Mutating a minibinder against a WGR domain protein

The target is a WGR domain-containing protein from Rhodospirillales.

Target sequence: MQSELRVRLEAVDASRNVHRGYLVQAGRDLFGSWTVQVRYGRIGSPHGAVLNVYAGSEERARRAVMSALRKRMSSPKRIGVPYVVVEAVLPPGDGADAWLPEGMARP

Starting minibinder sequence: GRTVRQRFRIPLAELRRLLRRFASPEEAEEFEEEDDFELLFFSARTLKEIFREVARRRGVPPPPEEVETIELNIVIDEDGITVTLEVRPLAPQ

Co-folded model of the target and the binder:
């Protein structure tokens, strides 16, 4: 199975010791079932968390990706260090915008 | 690395209550969203605490304190949400 969506966010402020990474991936298996994976933790650390959502349908996967990204768009306002998009690869076609929260910048 | 696999079926209402209990102040400020999927994207620390409490309630051993990665696998189907927690321990010194 290959990733059809990949969005990487980073929030970095060395003076505050903030080095946060957030990677969202989504793709289909051989049977067409969608999985969303979110990896997060300190940049460069082997520690962290992986969240795998076996959504099945594209609609559920899209909702999971949207929720994951929206959560990070709102959180940086509270910690004083915004997340920035450092990588974005989206599925081809007219539906690509449906995967991203409104107002999310593309690199 | 080697994994310790423990699997729990967690009703969404139970997950919501555990998130309210263990979320950090920063995470708690974001908790008021009504989207069920937003409840699933909390910090590794919070997920670890939830896993430890579920293990305690179910009478099974909690994960080791020193772990490399916590992996949360969520399966959504017609019958509900199944959560599987996997923990990869740090390599022996």
């Amino acid at each position: 199975m290959q990733s059809e969506l990949r969005v990487r966010l980073e929030a970095v402020d060395a003076s505050r010791n903030v080095h946060r990474g957030y990677l969202v991936q989504a793709g289909r298996d051989l049977f067409g079932s969608w999985t969303v994976q979110v990896r997060y933790g300190r940049i460069g650390s082997p520690h962290g968390a992986v969240l795998n959502v076996y959504a099945g349908s594209e609609e559920r996967a899209r909702r999971a990706v949207m929720s994951a990204l929206r959560k990070r768009m709102s959180s940086p306002k509270r910690i004083g260090v915004p997340y920035v998009v450092v990588e974005a690869v989206l599925p081809p076609g007219d539906g690509a915008d449906a995967w991203l929260p409104e107002g999310m910048a593309r690199p | 690395g080697r994994t310790v696999r423990q699997r729990f079926r967690i009703p969404l209402a139970e997950l919501r209550r555990l998130l309210r209990r263990f979320a950090s102040p920063e995470e708690a400020e974001e908790f008021e969203e009504e989207d069920d999927f937003e409840l699933l994207f909390f910090s590794a620390r919070t997920l670890k605490e939830i896993f430890r409490e579920v293990a305690r309630r179910r009478g099974v051993p909690p994960p080791p304190e020193e772990v490399e990665t916590i992996e949360l696998n969520i399966v959504i189907d017609e019958d509900g949400i199944t959560v599987t927690l996997e923990v990869r321990p740090l390599a022996p010194q």

All structures and effects on binding described here are computed predictions, not laboratory measurements.

The first variant puts leucine in place of Phe41, in a binder loop. Taken on its own, this mutation appears neutral for predicted binding. The phenylalanine only grazes the target's Lys71 and Arg72, while leucine rests against Lys71. The binder gains a salt bridge from Glu32 to that lysine but loses a backbone hydrogen bond from Ile76 to the target's Tyr54, and these changes may offset each other. The starting design remains the template, the design on which the next mutation is made and against which it is judged.

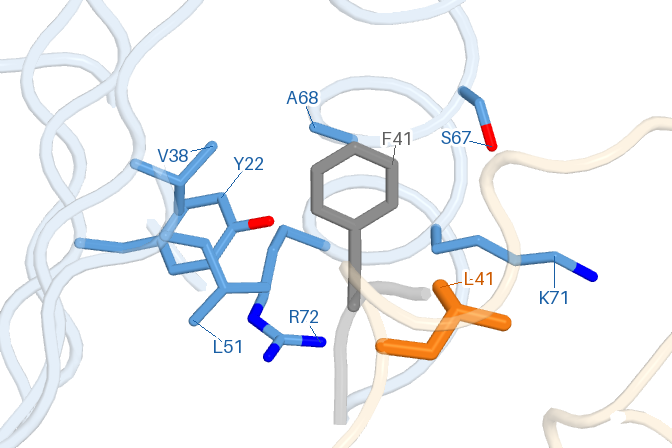
Leucine (orange) in place of Phe41 (gray), with target residues including Lys71 and Arg72 in blue. Dashes in these pictures mark polar contacts in a single prediction; the text goes by what most predictions agree on, which may be fewer bonds.

Next comes serine in place of Thr69, in the binder's second strand. I'd call this a predicted winner for binding the target. Threonine brushes the target's Pro46, Gly48 and Val50, and serine, a methyl group smaller, brushes only Pro46 and Gly48. These light contacts hardly explain the gain. It may come from a resettling of the interface, as the binder's Leu47 and Glu68 now meet the target's Leu51 and His47, respectively, although the binder's Ile76 loses contacts. Ser69 joins the template.

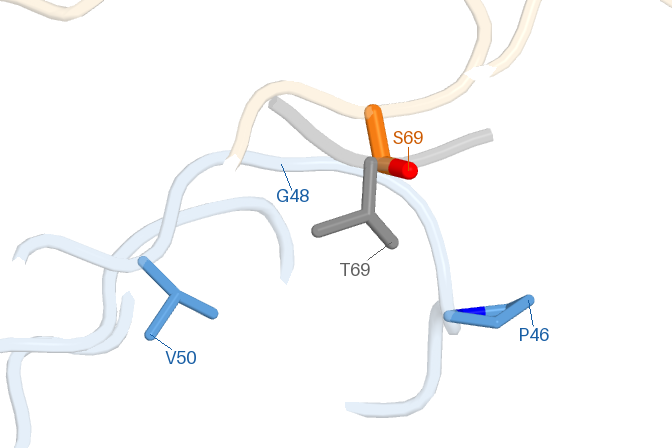
Serine in place of Thr69, near the target's Pro46, Gly48 and Val50.

Leucine in place of Ile74, farther along that strand, produces looser predicted binding than the template. Both residues form backbone hydrogen bonds with the target's Asn52 and Tyr54, but side-chain packing moves from the target's Val53 to Leu51, and the binder's Glu68 leaves His47. Isoleucine branches at its beta carbon, which favors strand geometry and may explain its advantage. Ile74 stays.

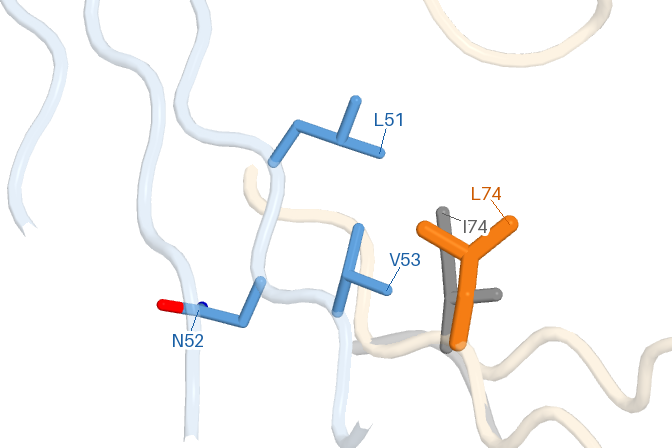
Leucine in place of Ile74, beside the target's Leu51, Asn52 and Val53.

With alanine in place of Leu90, in a loop near the binder's C terminus, the target is predicted to be engaged worse than by the template. Neither residue makes a lasting target contact, so the cause is unclear. Elsewhere, the binder's Phe41 reaches the target's Ala68, while its Leu47 loses the target's Leu51. The mutation is set aside.

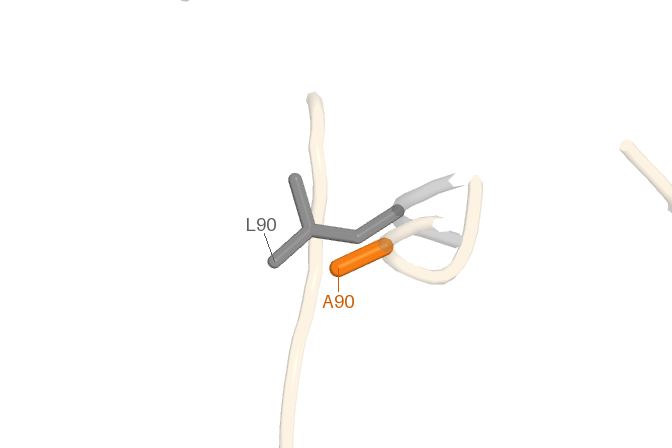
Alanine in place of Leu90, with no target residue near enough to show.

The next variant has isoleucine in place of Phe37, in the binder's third helix, and leucine in place of Phe42, in the following loop. Taken together, they appear to disfavor binding in the model. Phe37 lies against the target's Val53, Arg63 and Ala64, whereas isoleucine meets Arg60 and Ala64. Leu42 lacks the backbone hydrogen bond that Phe42 makes to the target's Tyr40, and only skims Lys71. Either mutation could be responsible, and neither is kept.

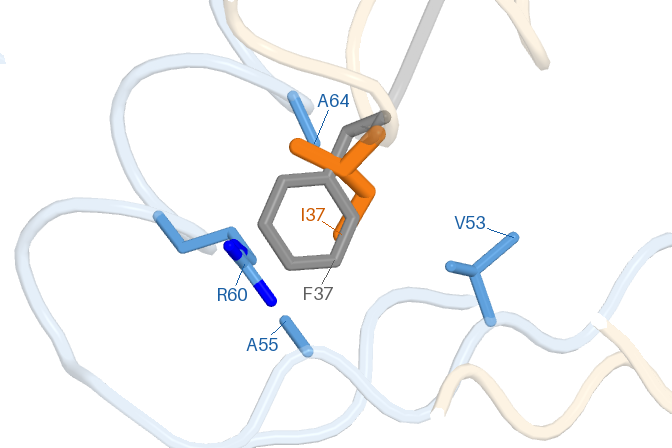
Isoleucine in place of Phe37, near the target's Val53, Arg60 and Ala64, with the old binder overlaid on the new pose.

Proline in place of Asp35, in a binder loop, comes with methionine in place of Phe51, in the fourth helix. I'd call the pair a heavy loser for predicted binding, and no reliable bound arrangement emerges. Proline cannot supply the aspartate's hydrogen bond to the target's Ser67, and it restricts the backbone. Phe51 has no lasting target contact but might support the binder's fold. Both mutations are dropped.

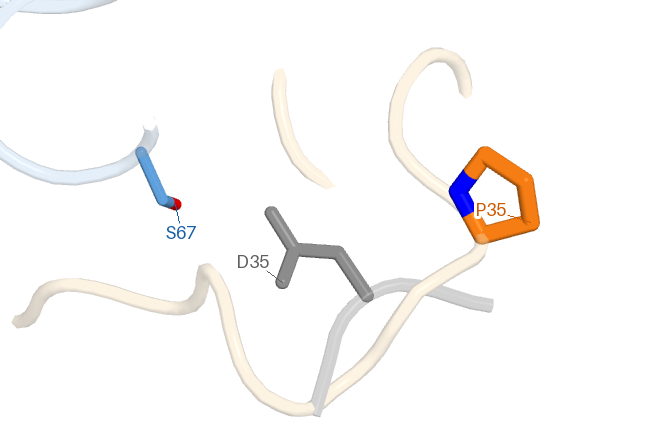
Proline in place of Asp35, near the target's Ser67, with the variant overlaid on the earlier pose.

Alanine in place of Leu19, in the binder's first helix, together with isoleucine in place of Phe37, produces predicted binding about equal to the template's. Position 19 makes no stable target contact with either residue. Ile37 keeps the target's Arg63 and Ala64 and exchanges Val53 for Arg60, while the binder's Asp35 trades its hydrogen bond to Ser67 for a salt bridge to Arg63. The exchanges seem to balance, and the template stands.

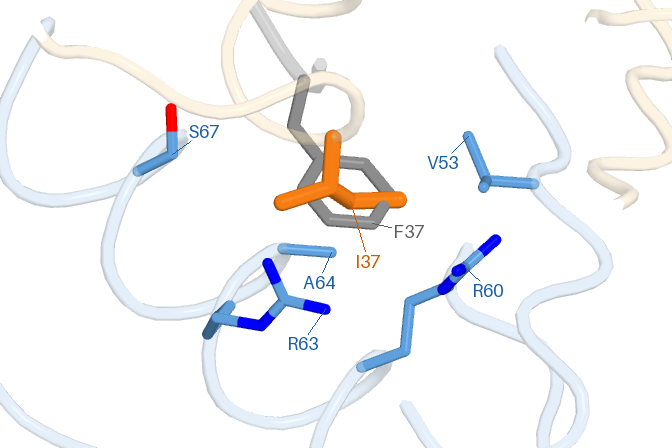
Isoleucine in place of Phe37, among the target's Val53, Arg60, Arg63 and Ala64.

With lysine in place of Leu40 and proline in place of Ala44, in the binder's third and fourth helices, the target is predicted to be engaged far worse. The model cannot place this binder with confidence. Leu40 normally nestles against the target's Leu51, Val53 and Ala64, a nonpolar patch ill suited to a charge. Ala44 makes a backbone hydrogen bond to the target's Tyr40, which proline, lacking an amide hydrogen, could disrupt. Either might suffice to explain the loss, and both are discarded.

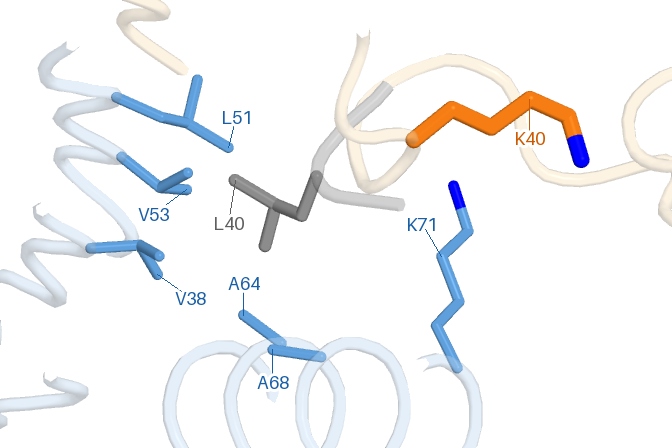
Lysine in place of Leu40, facing the target's Leu51, Val53 and Ala64.

Proline in place of Ile70, taken on its own, appears strongly to disfavor predicted binding, again leaving no dependable model of the complex. Ile70 pairs the binder's second strand with the target through backbone hydrogen bonds to Gly48 and Val50. Proline cannot donate such a bond and fits poorly within a strand, so it probably breaks the pairing. Ile70 is retained.

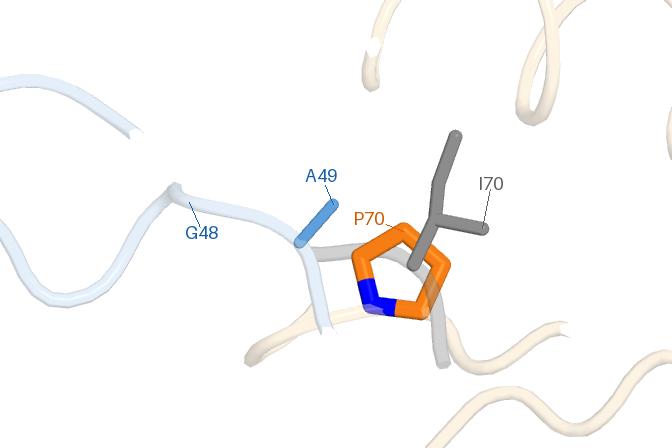
Proline in place of Ile70, beside the target's Gly48 and Ala49.

Isoleucine in place of Phe37 now accompanies valine in place of Ile81, in the binder's third strand. I'd call this combination a predicted winner. Where the ring touches the target's Val53, Arg63 and Ala64, isoleucine fits among Val53, Ala55, Arg60 and Ala64. The binder's Glu34 gains salt bridges to the target's Arg70 and Lys71, and its Asp35 to Arg63, though some other polar contacts lapse. Position 81 has no persistent target contact, but Ile37 fares differently with each partner mutation, so it cannot take sole credit. Both enter the template.

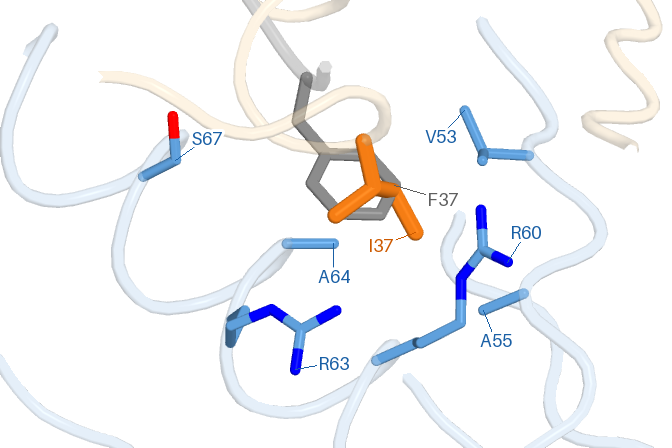
Isoleucine in place of Phe37, among the target's Val53, Ala55, Arg60 and Ala64.

Leucine in place of Phe42, compared with this new template, produces much looser predicted binding. Phe42 leans on the target's Lys71 and hydrogen-bonds through its backbone to Tyr40, and leucine keeps neither contact. The binder shifts on the target and loses its Glu34 salt bridges, suggesting that the ring helps steady this particular template. Phe42 stays.

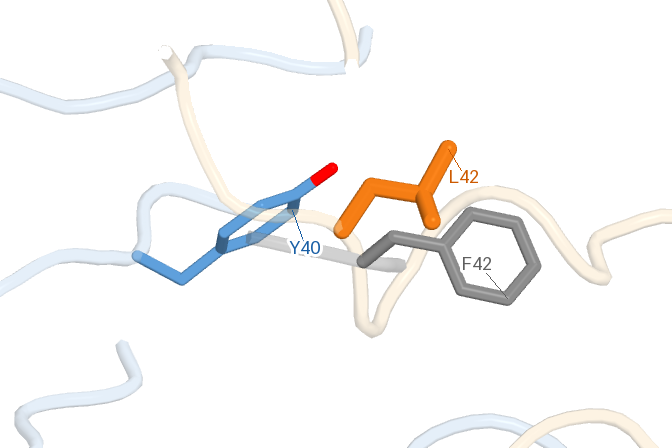
Leucine in place of Phe42, near the target's Tyr40, with the old binder overlaid on the new pose.

With tyrosine in place of Lys48, in the binder's fourth helix, and alanine in place of Leu90, the target is predicted to be engaged better than by the template. Neither position holds a target contact before or after, so the effect is presumably indirect. The binder's Glu38, Phe41 and Glu68 gain contacts with the target's Arg63, Ser67 and His47, respectively, while the salt bridge to Arg70 is lost. Ala90 alone was unfavorable, which hints at a role for Tyr48, but that was in a different template. Both are carried forward.

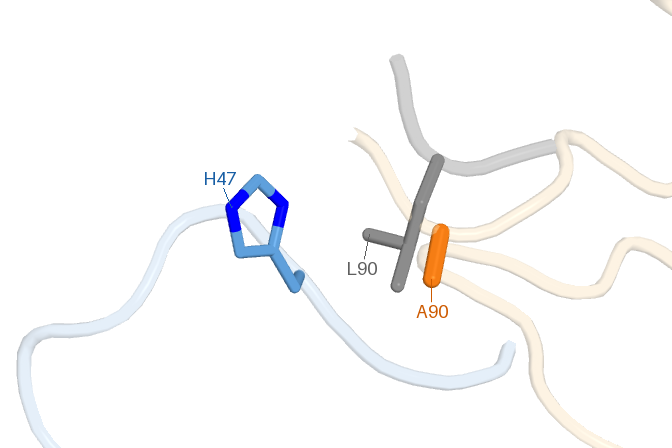
Alanine in place of Leu90, shown with the target's His47.

Arginine in place of Glu38, in the binder's third helix, is paired with lysine in place of Ile76, in its second strand. Together they appear strongly to disfavor binding in the model. Glu38 lies against the target's Arg63 and Ser67 and makes backbone hydrogen bonds to Ser67 and Lys71. Arginine keeps the packing with Ser67 but brings a positive charge close to the target's Arg70. Lys76, like isoleucine, only grazes the target's Tyr54. The binder shifts and its Glu34 and Asp35 salt bridges break. Repulsion is a plausible cause, though not isolated here, and the pair is rejected.

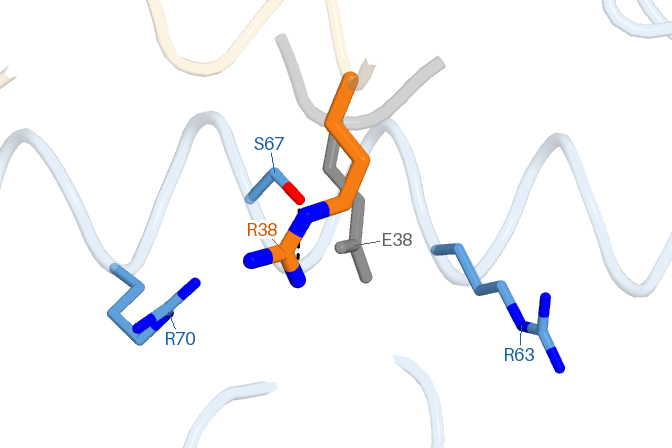
Arginine in place of Glu38, near the target's Arg63, Ser67 and Arg70.

The next variant has leucine in place of both Ile37 and Phe41. I'd call it a heavy loser for predicted binding. Leu37 keeps most of the isoleucine's contacts, losing the target's Arg63. Phe41 by now spans the target's Val36, Val38, Leu51, Val53, Ala64, Ser67 and Ala68, and the smaller leucine gives up Val38, Ser67 and Ala68, along with a backbone hydrogen bond to Arg72. Leucine was tolerated when position 41 scarcely reached the target, and may now underfill the site, although Leu37 could share the blame. The template is unchanged.

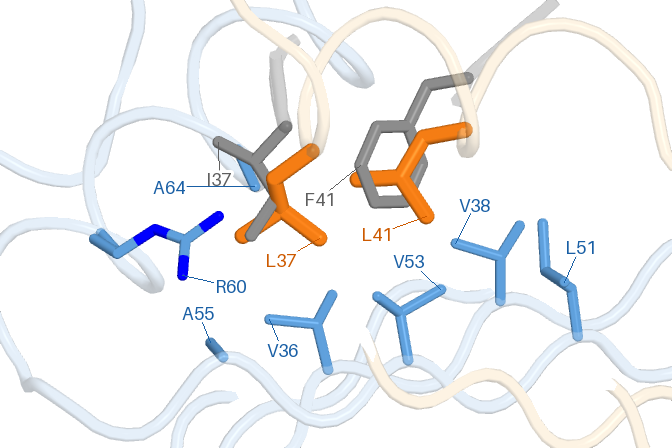
Leucines in place of Ile37 and Phe41, against target residues including Val36, Val38, Leu51, Val53 and Ala64.

Valine in place of Ile37, with alanine in place of Leu47 in the binder's fourth helix, produces much looser predicted binding. Valine merely brushes the target's Arg60, where isoleucine fills the space among Val53, Ala55, Arg60, Arg63 and Ala64. Alanine loses the leucine's light contact with the target's Tyr40 and Leu51, and salt bridges from the binder's Glu34 and Asp36 also disappear. Both side chains may simply be too short, and neither is adopted.

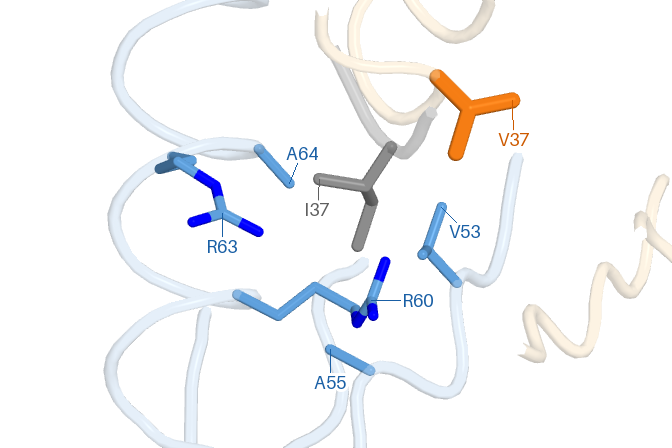
Valine in place of Ile37, near the target's Val53, Ala55, Arg60, Arg63 and Ala64.

With valine in place of Glu26, in the binder's second helix, the target is predicted to be engaged about as well as by the template. Glutamate rests against the target's Lys77, and valine hardly reaches it, so this contact seems to contribute little. Glu26 remains.

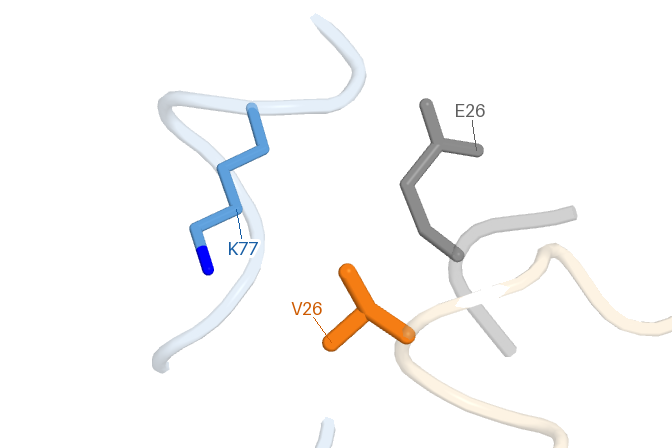
Valine in place of Glu26, near the target's Lys77, with the old binder overlaid on the new pose.

Taken on its own, tyrosine in place of Ile37 appears strongly to disfavor predicted binding. It adds a hydrogen bond to the target's Arg60 and still touches Val53 and Ala64, but loses Ala55 and Arg63. The binder shifts, and its Glu34 and Asp35 salt bridges break. Phenylalanine was accommodated here earlier, so the difficulty may lie in the hydroxyl group or in fitting a ring into the present arrangement. Ile37 is kept.

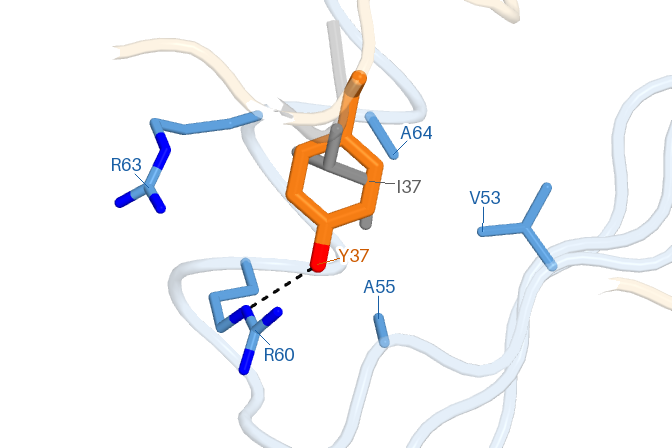
Tyrosine in place of Ile37, among the target's Val53, Ala55, Arg60, Arg63 and Ala64.

Leucine in place of Phe42 is tried again, now alongside the template's Tyr48 and Ala90. I'd call it neutral for predicted binding. Leucine gives up packing against the target's Lys71 and a backbone hydrogen bond to Arg72, but this time preserves the one to Tyr40. That bond is missing from both unfavorable Leu42 variants, so the loop's position may matter more than the ring itself. The template keeps Phe42.

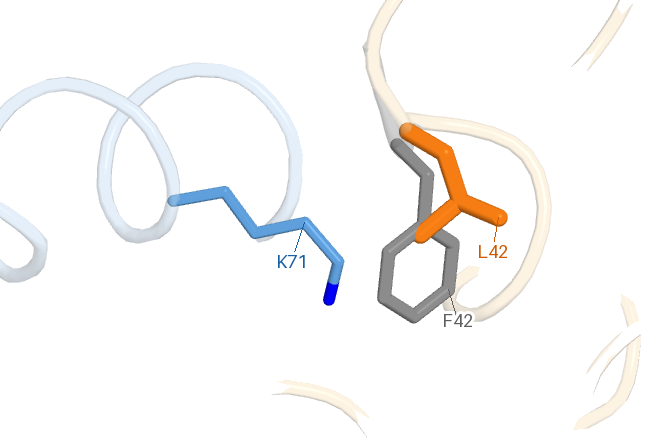
Leucine in place of Phe42, beside the target's Lys71.

The best design overall carries Ile37, Tyr48, Ser69, Val81 and Ala90. It is predicted to bind far better than the starting design, and its interface is modelled with confidence.

Final sequence: GRTVRQRFRIPLAELRRLLRRFASPEEAEEFEEEDDIELLFFSARTLYEIFREVARRRGVPPPPEEVESIELNIVIDEDGVTVTLEVRPAAPQ

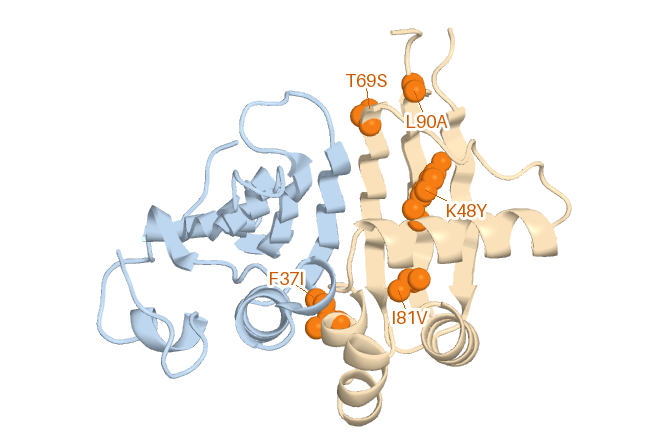
The final complex, with the target in pale blue, the binder in pale orange and the mutated side chains as orange spheres.

The predictions favor a binder that pairs a strand with the target's Gly48 to Tyr54 segment, using the backbone of binder residues 68, 70, 72 and 74. Isoleucine is preferred to leucine at 74, and serine to threonine at 69. Beside this strand, the target's nonpolar surface is best covered by isoleucine at binder position 37, leucine at 40 and phenylalanine at 41, while position 42 should preserve its backbone hydrogen bond to the target's Tyr40. Around that core, the models favor acidic residues at binder positions 34, 35, 36 and 38, facing the target's Arg60, Arg63 and Lys71.

They disfavor proline in the pairing strand and tyrosine at 37. Variants with several mutations also caution against positive charge at 38 or 40, proline at 35 or 44, and smaller side chains at 37 or 41. Because one mutation can fare differently in different templates, each preference is most dependable in the setting where it was found.